# Interface changes in an antibody Fv against a Rothia SMI1/KNR4 family protein

The binder covered a mostly helical surface of an SMI1/KNR4 family protein from Rothia, comprising the C-terminal helix and chain end, a neighbouring helix and nearby strand residues.

Target sequence: MTKLFDVSAEEAIYIDNSESILLKLSNEFSEVNIYFPKDNIQDFKDFITEKTQYIKLGFILGYSVIWKRKNSDIYLLIGDDESTWDVCFIMNKSTMLDILNEIEGLL

Starting heavy and light variable domains: VH: QVQLVQSGAEVKKPGSSVKVSCKASGGDFGLSFISWVRQAPGQGLEYLGYIFPVFEAARYNQKFKGRVTITADKSTSTAYMELSSLRSEDTAVYYCARKLLSFDPAERLYYWGQGTMVTVSS VL: DVVMTQSPLSLPVTLGQPASISCRSSQSLQTSGGENRLYWFQQRPGQSPRRLIYKASNRDSGVPDRFSGSGSGTDFTLKISRVEAEDVGVYYCMQRIQSIRTFGQGTKLEIK

Predicted starting complex, target first:
Amino acid sequence: MTKLFDVSAEEAIYIDNSESILLKLSNEFSEVNIYFPKDNIQDFKDFITEKTQYIKLGFILGYSVIWKRKNSDIYLLIGDDESTWDVCFIMNKSTMLDILNEIEGLL
Amino acid sequence: QVQLVQSGAEVKKPGSSVKVSCKASGGDFGLSFISWVRQAPGQGLEYLGYIFPVFEAARYNQKFKGRVTITADKSTSTAYMELSSLRSEDTAVYYCARKLLSFDPAERLYYWGQGTMVTVSS
Amino acid sequence: DVVMTQSPLSLPVTLGQPASISCRSSQSLQTSGGENRLYWFQQRPGQSPRRLIYKASNRDSGVPDRFSGSGSGTDFTLKISRVEAEDVGVYYCMQRIQSIRTFGQGTKLEIK
Repeated sequence: MTKLFDVSAEEAIYIDNSESILLKLSNEFSEVNIYFPKDNIQDFKDFITEKTQYIKLGFILGYSVIWKRKNSDIYLLIGDDESTWDVCFIMNKSTMLDILNEIEGLL
Repeated sequence: QVQLVQSGAEVKKPGSSVKVSCKASGGDFGLSFISWVRQAPGQGLEYLGYIFPVFEAARYNQKFKGRVTITADKSTSTAYMELSSLRSEDTAVYYCARKLLSFDPAERLYYWGQGTMVTVSS
Repeated sequence: DVVMTQSPLSLPVTLGQPASISCRSSQSLQTSGGENRLYWFQQRPGQSPRRLIYKASNRDSGVPDRFSGSGSGTDFTLKISRVEAEDVGVYYCMQRIQSIRTFGQGTKLEIK
């Protein structure tokens, strides 16, 4: 079982004063920080249950993060939209389970 | 009302397998963490692992790696725990427990099944 | 694995008196954000466990205010300010800093 990232989550306040979760994906040499707004929880639930296949949810370095489902994988895209992105993370089920478990731990 | 109802008690021989079911009602089964915990007679609680049914993805306590399998069936709102290569020390009450993924505090309570006694004896 | 150690393992208490249960972890349970991922459960005789305290000090809904949790890092305490007959049972701490949870050995509370 390949572990691509260590995942942690904590409560945070984003620069617009919105209550957020700070999601950290890290390995030995790098860390990616995503602010995930709490008021978008229904959008997140709809995406996870496959009612939607694409959402803009969360921020990295001030840019929106796009979550896109393709087959059984989930793509995190950083850029203007799902077609014009600069950075992509492909998350397997293991990483997604770690993310969801960390979010559950905060609640 | 959220409820977890587990399958009945089982008596098994060493070397066999057991599969315990946990049927959930109420709440969104797919967005639940379903955990399995056991308790040997007169002993404390021991965590086996959990599943998040939407992804059908599970995590296991390393102590049981290779012997425990946790699955879920979203169409019946039922989780399963299967333990193989049974030994006498696996005699225990097996519990399922559920917590929904929700920002609403009223929805974040733990709900426990009634327990399933599994006895391993020759 | 994170090892959780409770003391005492047996706690006879006079009705109406306070009780205190200690839990120590082999690693810090504190997140980088300062949150302590430590939980307390109660198991009354013949019943399934019930969560009392989450995140070290927060009572679950319906838990009487005579129960309180405190501590941080590696050392945690559950206190009952005035023990009642219904408080008889076994109390477990559980760590949630790792994906796979582990429990303490349990503390059996009895009325003497």

All structures were computed, and every reported shift in binding is a prediction rather than a measurement. Numbering is sequential along each chain. Binder residues are labelled heavy or light, and all others belong to the target. Each mutant was built on and compared with the current lead, initially the starting design.

## Heavy p.Phe55Asp

Predicted affinity after heavy p.Phe55Asp stood below that of the starting design, which remained the lead. In CDR-H2, the phenylalanine had rested against target Ile48, Met96 and Leu100. The mutant could not be placed reliably, so its contacts are unknown, but a carboxylate would probably be costly to bury in this hydrophobic patch.

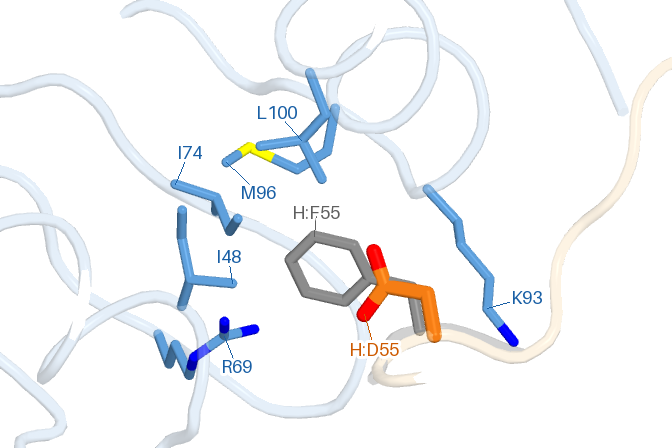
Heavy p.Phe55Asp, with the old side chain in gray, the new one in orange and target residues, including Ile48, Met96 and Leu100, in blue. Dashes in these pictures mark polar contacts in a single prediction; the discussion ignores those that don't recur across predictions.

## Light p.Arg96His

The light p.Arg96His mutant was predicted to bind the target far better and became the current lead. The CDR-L3 arginine had formed a salt bridge with Glu104 and a hydrogen bond to the Asn101 backbone. Histidine gave up the salt bridge but both hydrogen-bonded to Asn101 and packed against it, while heavy Leu101 gained contact with Ile41 and a hydrogen bond from its backbone to Lys45. The compact polar ring may have let the binder sit better against the C-terminal helix.

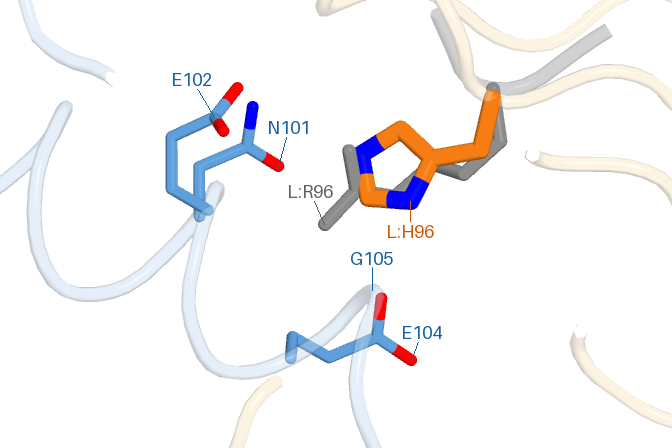
Light p.Arg96His beside target Asn101, Glu102, Glu104 and Gly105.

## Heavy p.Lys99Glu

The heavy p.Lys99Glu mutant was dropped, as its predicted binding was far worse. The CDR-H3 lysine had lain against Glu104 and Leu107. No dependable model of the new complex emerged, although repulsion between the introduced glutamate and Glu104 is a plausible cause.

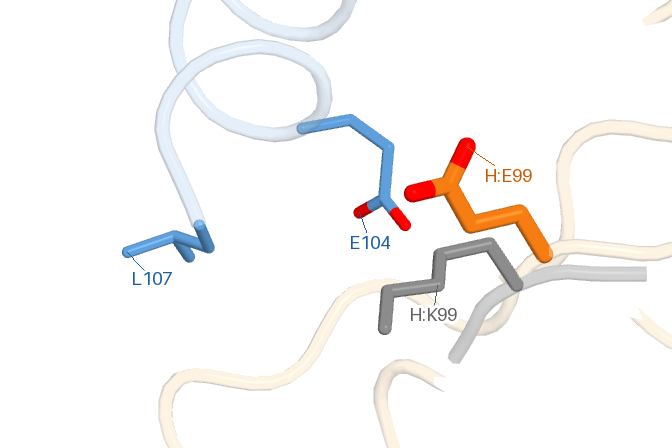
Heavy p.Lys99Glu with target Glu104 and Leu107.

## Heavy p.Leu31Phe

In simulations of the complex, the heavy p.Leu31Phe mutant was predicted to bind about as favorably as the current lead, and it was not retained. This CDR-H1 position kept its contacts with Lys45 and Ile48 and exchanged Thr49 for Leu100. Heavy Asp28 gained a salt bridge with Lys45, whereas heavy Leu101 lost contacts along the same helix, so gains and losses may have cancelled.

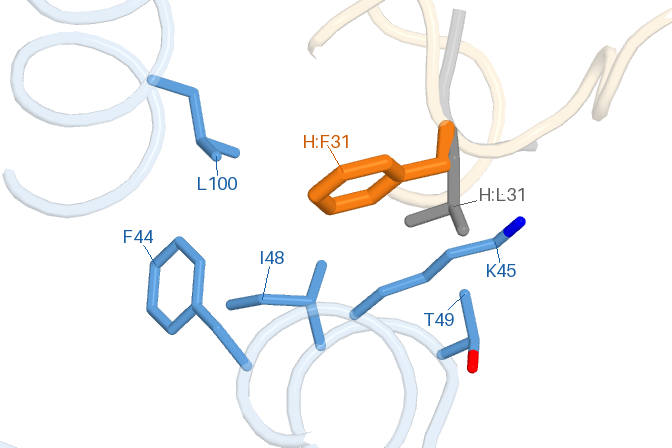
Heavy p.Leu31Phe near target Lys45, Ile48, Thr49 and Leu100.

## Light p.Arg101Lys

For binding to the target, light p.Arg101Lys was predicted to be beneficial, and it was carried forward. The CDR-L3 arginine had made a hydrogen bond to Asn101 and a salt bridge with Glu104. Lysine kept only the salt bridge in this model, while heavy Phe33 regained contact with Leu100 and heavy Lys99 its hydrogen bond to the Glu104 backbone. A slimmer cation perhaps preserved the charge pairing while leaving its neighbours more room.

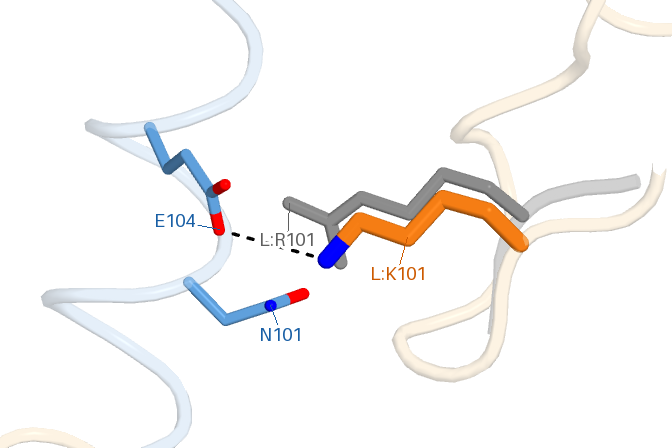
Light p.Arg101Lys with target Asn101 and Glu104.

## Heavy p.Lys99Gly

Computed affinity after heavy p.Lys99Gly fell below that of the current lead, and the change was discarded. Lysine had packed against Glu104 and hydrogen-bonded to the backbones of Glu104 and Leu107. Glycine made no lasting contact, and heavy Leu101 lost its packing with Ile41 and Phe44. The lysine side chain therefore seemed to help anchor CDR-H3.

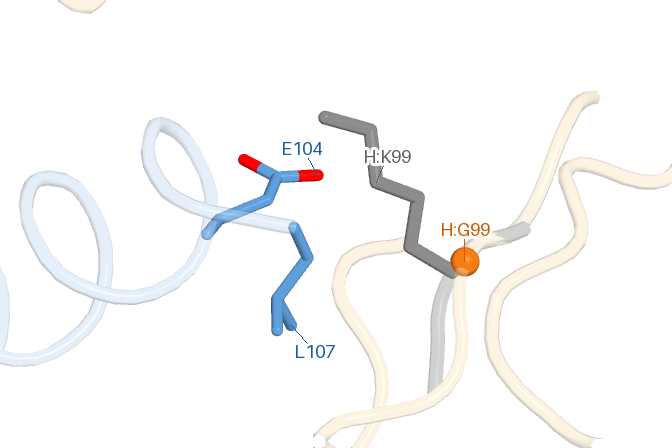
Heavy p.Lys99Gly near target Glu104 and Leu107.

## Light p.Tyr54Phe

The light p.Tyr54Phe mutant was predicted to bind about as well as the current lead, which stayed in place. With either ring, this framework position only grazed Leu106 and Leu107. The tyrosine hydroxyl apparently contributed little at the rim of the interface.

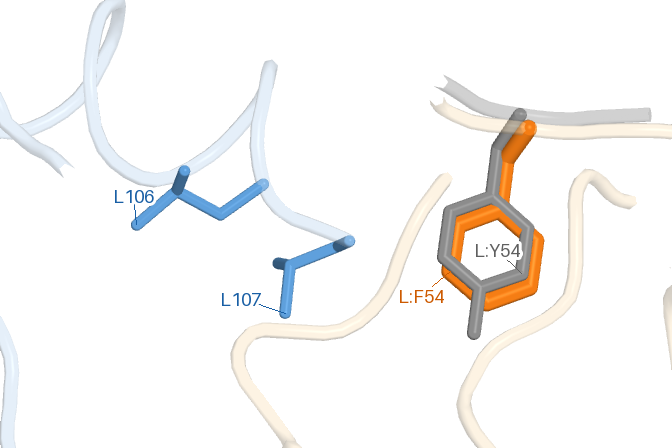
Light p.Tyr54Phe beside target Leu106 and Leu107.

## Heavy p.Phe33Asn

The heavy p.Phe33Asn mutant was dropped for weaker predicted binding. The CDR-H1 phenylalanine had spanned Leu100, Glu104 and Leu107. Asparagine stayed against Glu104 and hydrogen-bonded to it but reached neither leucine. The new polar bond probably did not repay the lost hydrophobic packing.

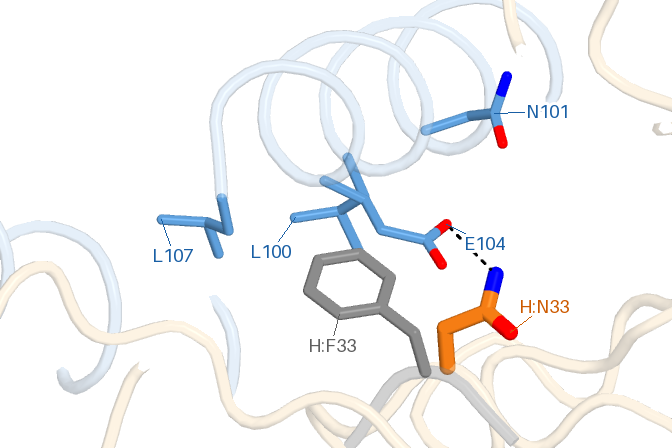
Heavy p.Phe33Asn with target Leu100, Asn101, Glu104 and Leu107.

## Heavy p.Leu101Trp

In simulations, the heavy p.Leu101Trp mutant was predicted to bind far less favorably than the current lead, and it was set aside. The CDR-H3 leucine had nestled against Ile41, Phe44 and Lys45, with its backbone hydrogen-bonded to Lys45. Tryptophan kept all of these and also reached Ile48, Leu100, Ile103 and Leu107. The contacts alone do not explain the loss, though the bulky indole may have crowded the space between the helices.

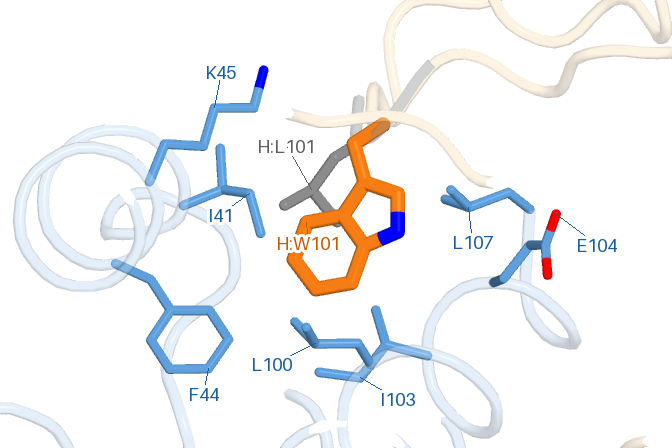
Heavy p.Leu101Trp among target Ile41, Phe44, Lys45, Leu100, Ile103 and Leu107.

## Heavy p.Leu101Asp

For predicted binding, heavy p.Leu101Asp was strongly detrimental, and leucine was kept. The mutant gave no trustworthy bound arrangement to compare with leucine's packing against Ile41, Phe44 and Lys45. Despite the nearby target lysine, this site is largely nonpolar and probably could not compensate for stripping water from an aspartate.

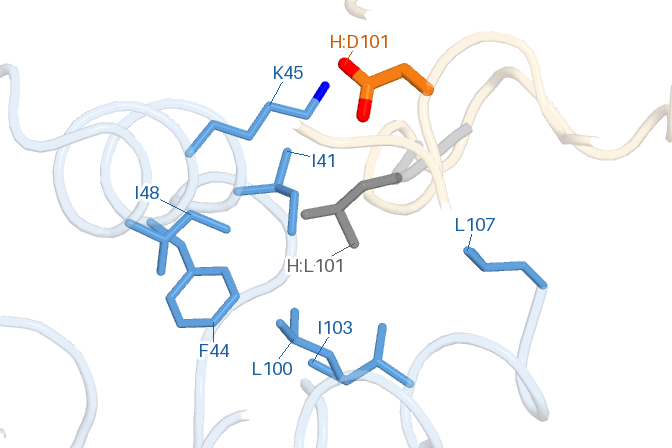
Heavy p.Leu101Asp superimposed on the pose of the current lead, near target Ile41, Phe44, Lys45 and Ile103.

## Heavy p.Lys99Tyr

Modelled affinity after heavy p.Lys99Tyr stood far below that of the current lead, which was unchanged. Tyrosine preserved the packing against Glu104 and the hydrogen bond to the Leu107 backbone, but not the bond to the Glu104 backbone. Heavy Leu101 again parted from Ile41 and Phe44. A rigid, neutral ring seemed a poor substitute for a flexible cation beside the acidic end of the helix.

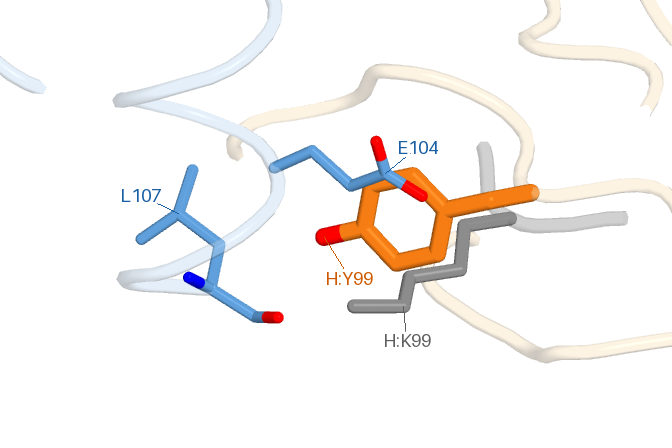
Heavy p.Lys99Tyr with target Glu104 and Leu107.

## Heavy p.Lys99Asp

The heavy p.Lys99Asp mutant was predicted to bind far worse and was not kept. Aspartate lost the hydrogen bonds to the Glu104 and Leu107 backbones and placed its negative charge close to Glu104. Both acidic replacements carried large penalties, against a more moderate one for glycine, suggesting that repulsion added to the cost of losing lysine.

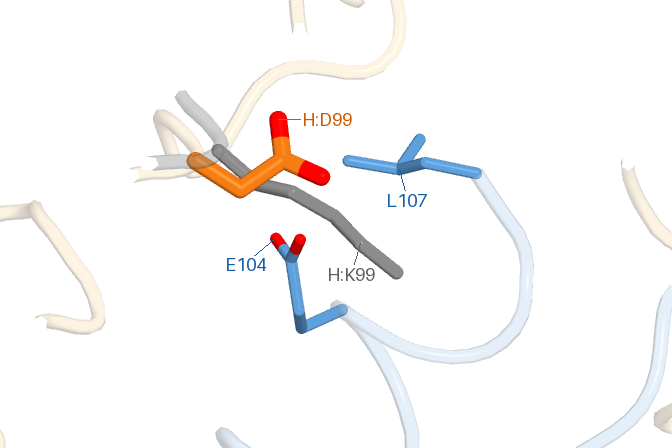
Heavy p.Lys99Asp beside target Glu104 and Leu107.

## Light p.Tyr39Arg

The light p.Tyr39Arg mutant was dropped, its computed binding being worse. The CDR-L1 tyrosine had hydrogen-bonded to the Gly105 backbone. Arginine instead bonded to the backbones of Glu104 and Leu107 and formed a salt bridge with Glu104. Heavy Lys99 lost its own bond to the Glu104 backbone, so the added cation may have competed for a site that was already served.

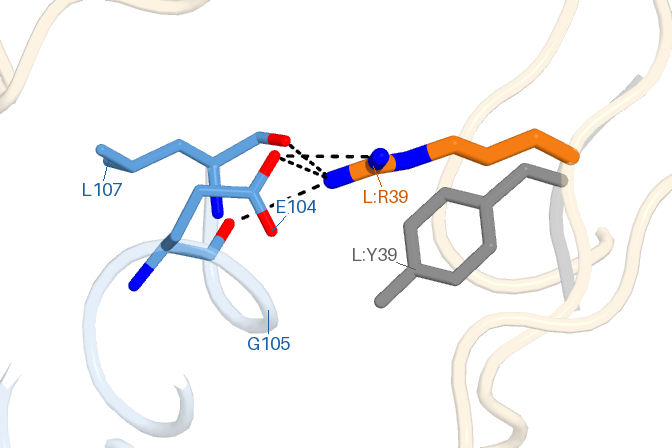
Light p.Tyr39Arg with target Glu104, Gly105 and Leu107.

## Heavy p.Phe55Leu

In simulations of the complex, the heavy p.Phe55Leu mutant was predicted to bind more favorably than the current lead, which it replaced. Leucine retained contact with Met96 and Leu100, and its backbone still hydrogen-bonded to Lys93. It gave up packing against Ile48 and Lys93 and gained Leu97, while heavy Tyr50 regained contact with Asn101. Taken with the aspartate result, this suggested a need for a hydrophobic residue, with a branched chain fitting the helix better than a flat ring.

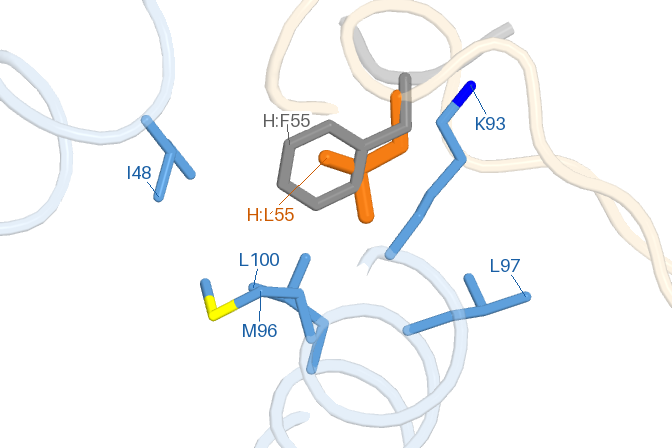
Heavy p.Phe55Leu among target Ile48, Lys93, Met96, Leu97 and Leu100.

## Heavy p.Phe33Arg

For binding to the target, heavy p.Phe33Arg was predicted to be strongly detrimental, and it was rejected. In the current lead, phenylalanine lay against Leu100 and Glu104. Arginine added a salt bridge with Glu104 and a hydrogen bond to Asn101 but lost Leu100. With heavy Lys99 and light Lys101 already near Glu104, another charge was probably worth less than the nonpolar contact it replaced.

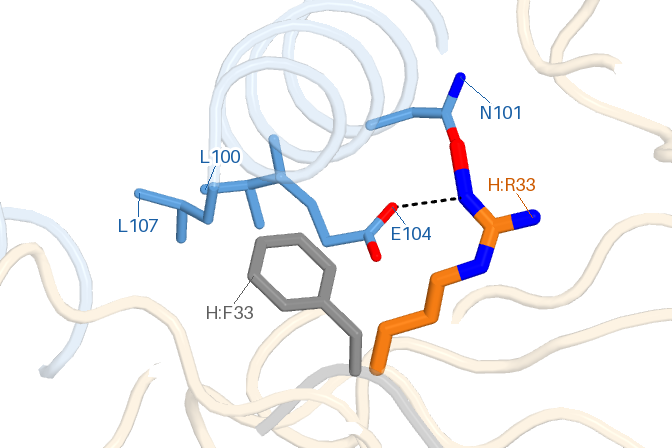
Heavy p.Phe33Arg near target Leu100, Asn101, Glu104 and Leu107.

## Heavy p.Phe33Leu

Expected affinity after heavy p.Phe33Leu stood below that of the current lead, so phenylalanine stayed. Leucine touched Glu104 but no longer reached Leu100. Every replacement tested here lost that contact, which suggested that the size and shape of the ring mattered as well as its hydrophobicity.

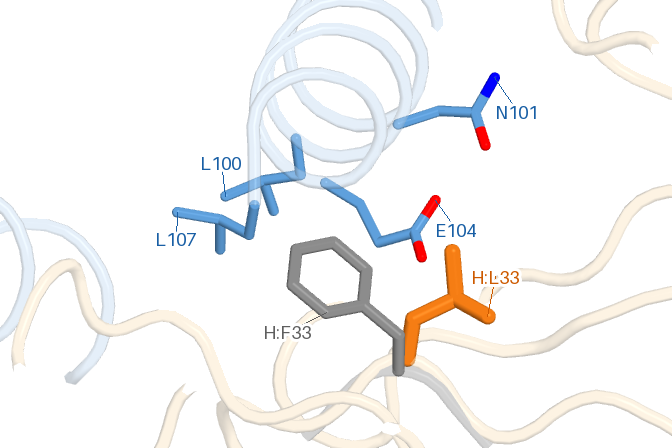
Heavy p.Phe33Leu with target Leu100, Asn101, Glu104 and Leu107.

## Light p.Ser32Lys

The light p.Ser32Lys mutant was predicted to bind about as well as the current lead and was not adopted. The CDR-L1 serine had only brushed Glu10 and Lys24, and lysine made only marginal contact with Glu10. No salt bridge appeared, perhaps because the flexible side chain remained mostly in solvent.

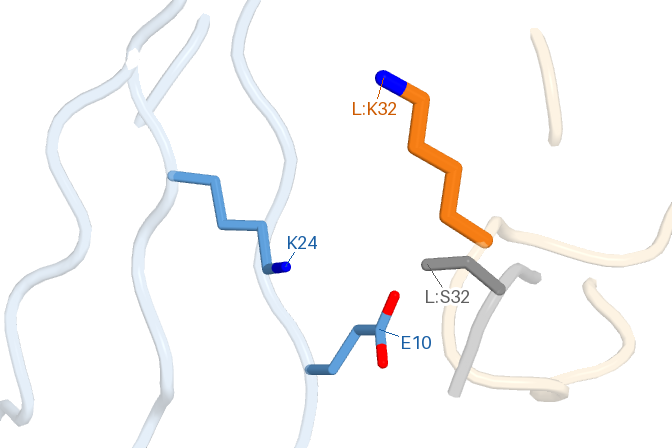
Light p.Ser32Lys near target Glu10 and Lys24.

## Light p.Arg96His + light p.Arg101Lys + heavy p.Phe55Leu

The best design overall combined light p.Arg96His + light p.Arg101Lys + heavy p.Phe55Leu. It was predicted to bind far better than the starting design, and its interface was modelled with confidence.

Final sequence: VH: QVQLVQSGAEVKKPGSSVKVSCKASGGDFGLSFISWVRQAPGQGLEYLGYIFPVLEAARYNQKFKGRVTITADKSTSTAYMELSSLRSEDTAVYYCARKLLSFDPAERLYYWGQGTMVTVSS VL: DVVMTQSPLSLPVTLGQPASISCRSSQSLQTSGGENRLYWFQQRPGQSPRRLIYKASNRDSGVPDRFSGSGSGTDFTLKISRVEAEDVGVYYCMQHIQSIKTFGQGTKLEIK

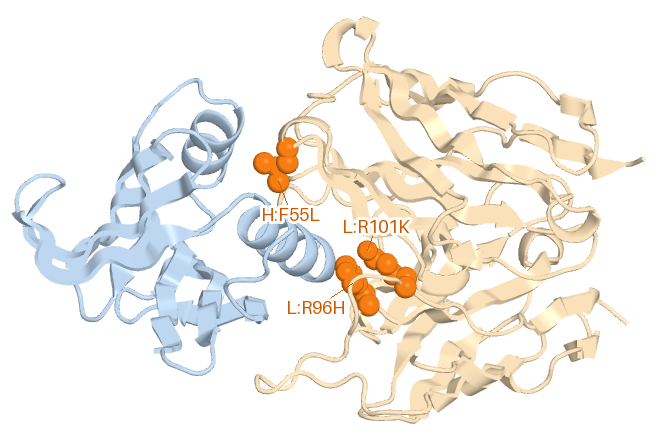
The whole final complex, with the target in pale blue, the binder in pale orange and side chains that differ from the start as orange spheres.

On the hydrophobic faces of the target's helices, the predictions favored nonpolar side chains matched in size to each site. These were an aromatic ring at heavy 33 against Leu100, leucine at heavy 55 against Met96, Leu97 and Leu100, and leucine at heavy 101 against Ile41 and Lys45. Around Asn101, Glu104 and the chain end, they favored lysine at heavy 99 and light 101, a compact histidine at light 96, and tyrosine at light 39 to bond with the Gly105 backbone. Salt bridges from heavy Arg59 to Asp98 and from light Arg37 to Glu102 were present in both the starting and final models, but were not tested.

Heavy 31, light 32 and light 54 each tolerated the change tried, without predicted gain. The predictions disfavored acidic residues beside Glu104 or on the hydrophobic patches, glycine or tyrosine at heavy 99, tryptophan at heavy 101, smaller side chains at heavy 33, and arginines that reached Glu104 at the expense of existing packing or backbone hydrogen bonds.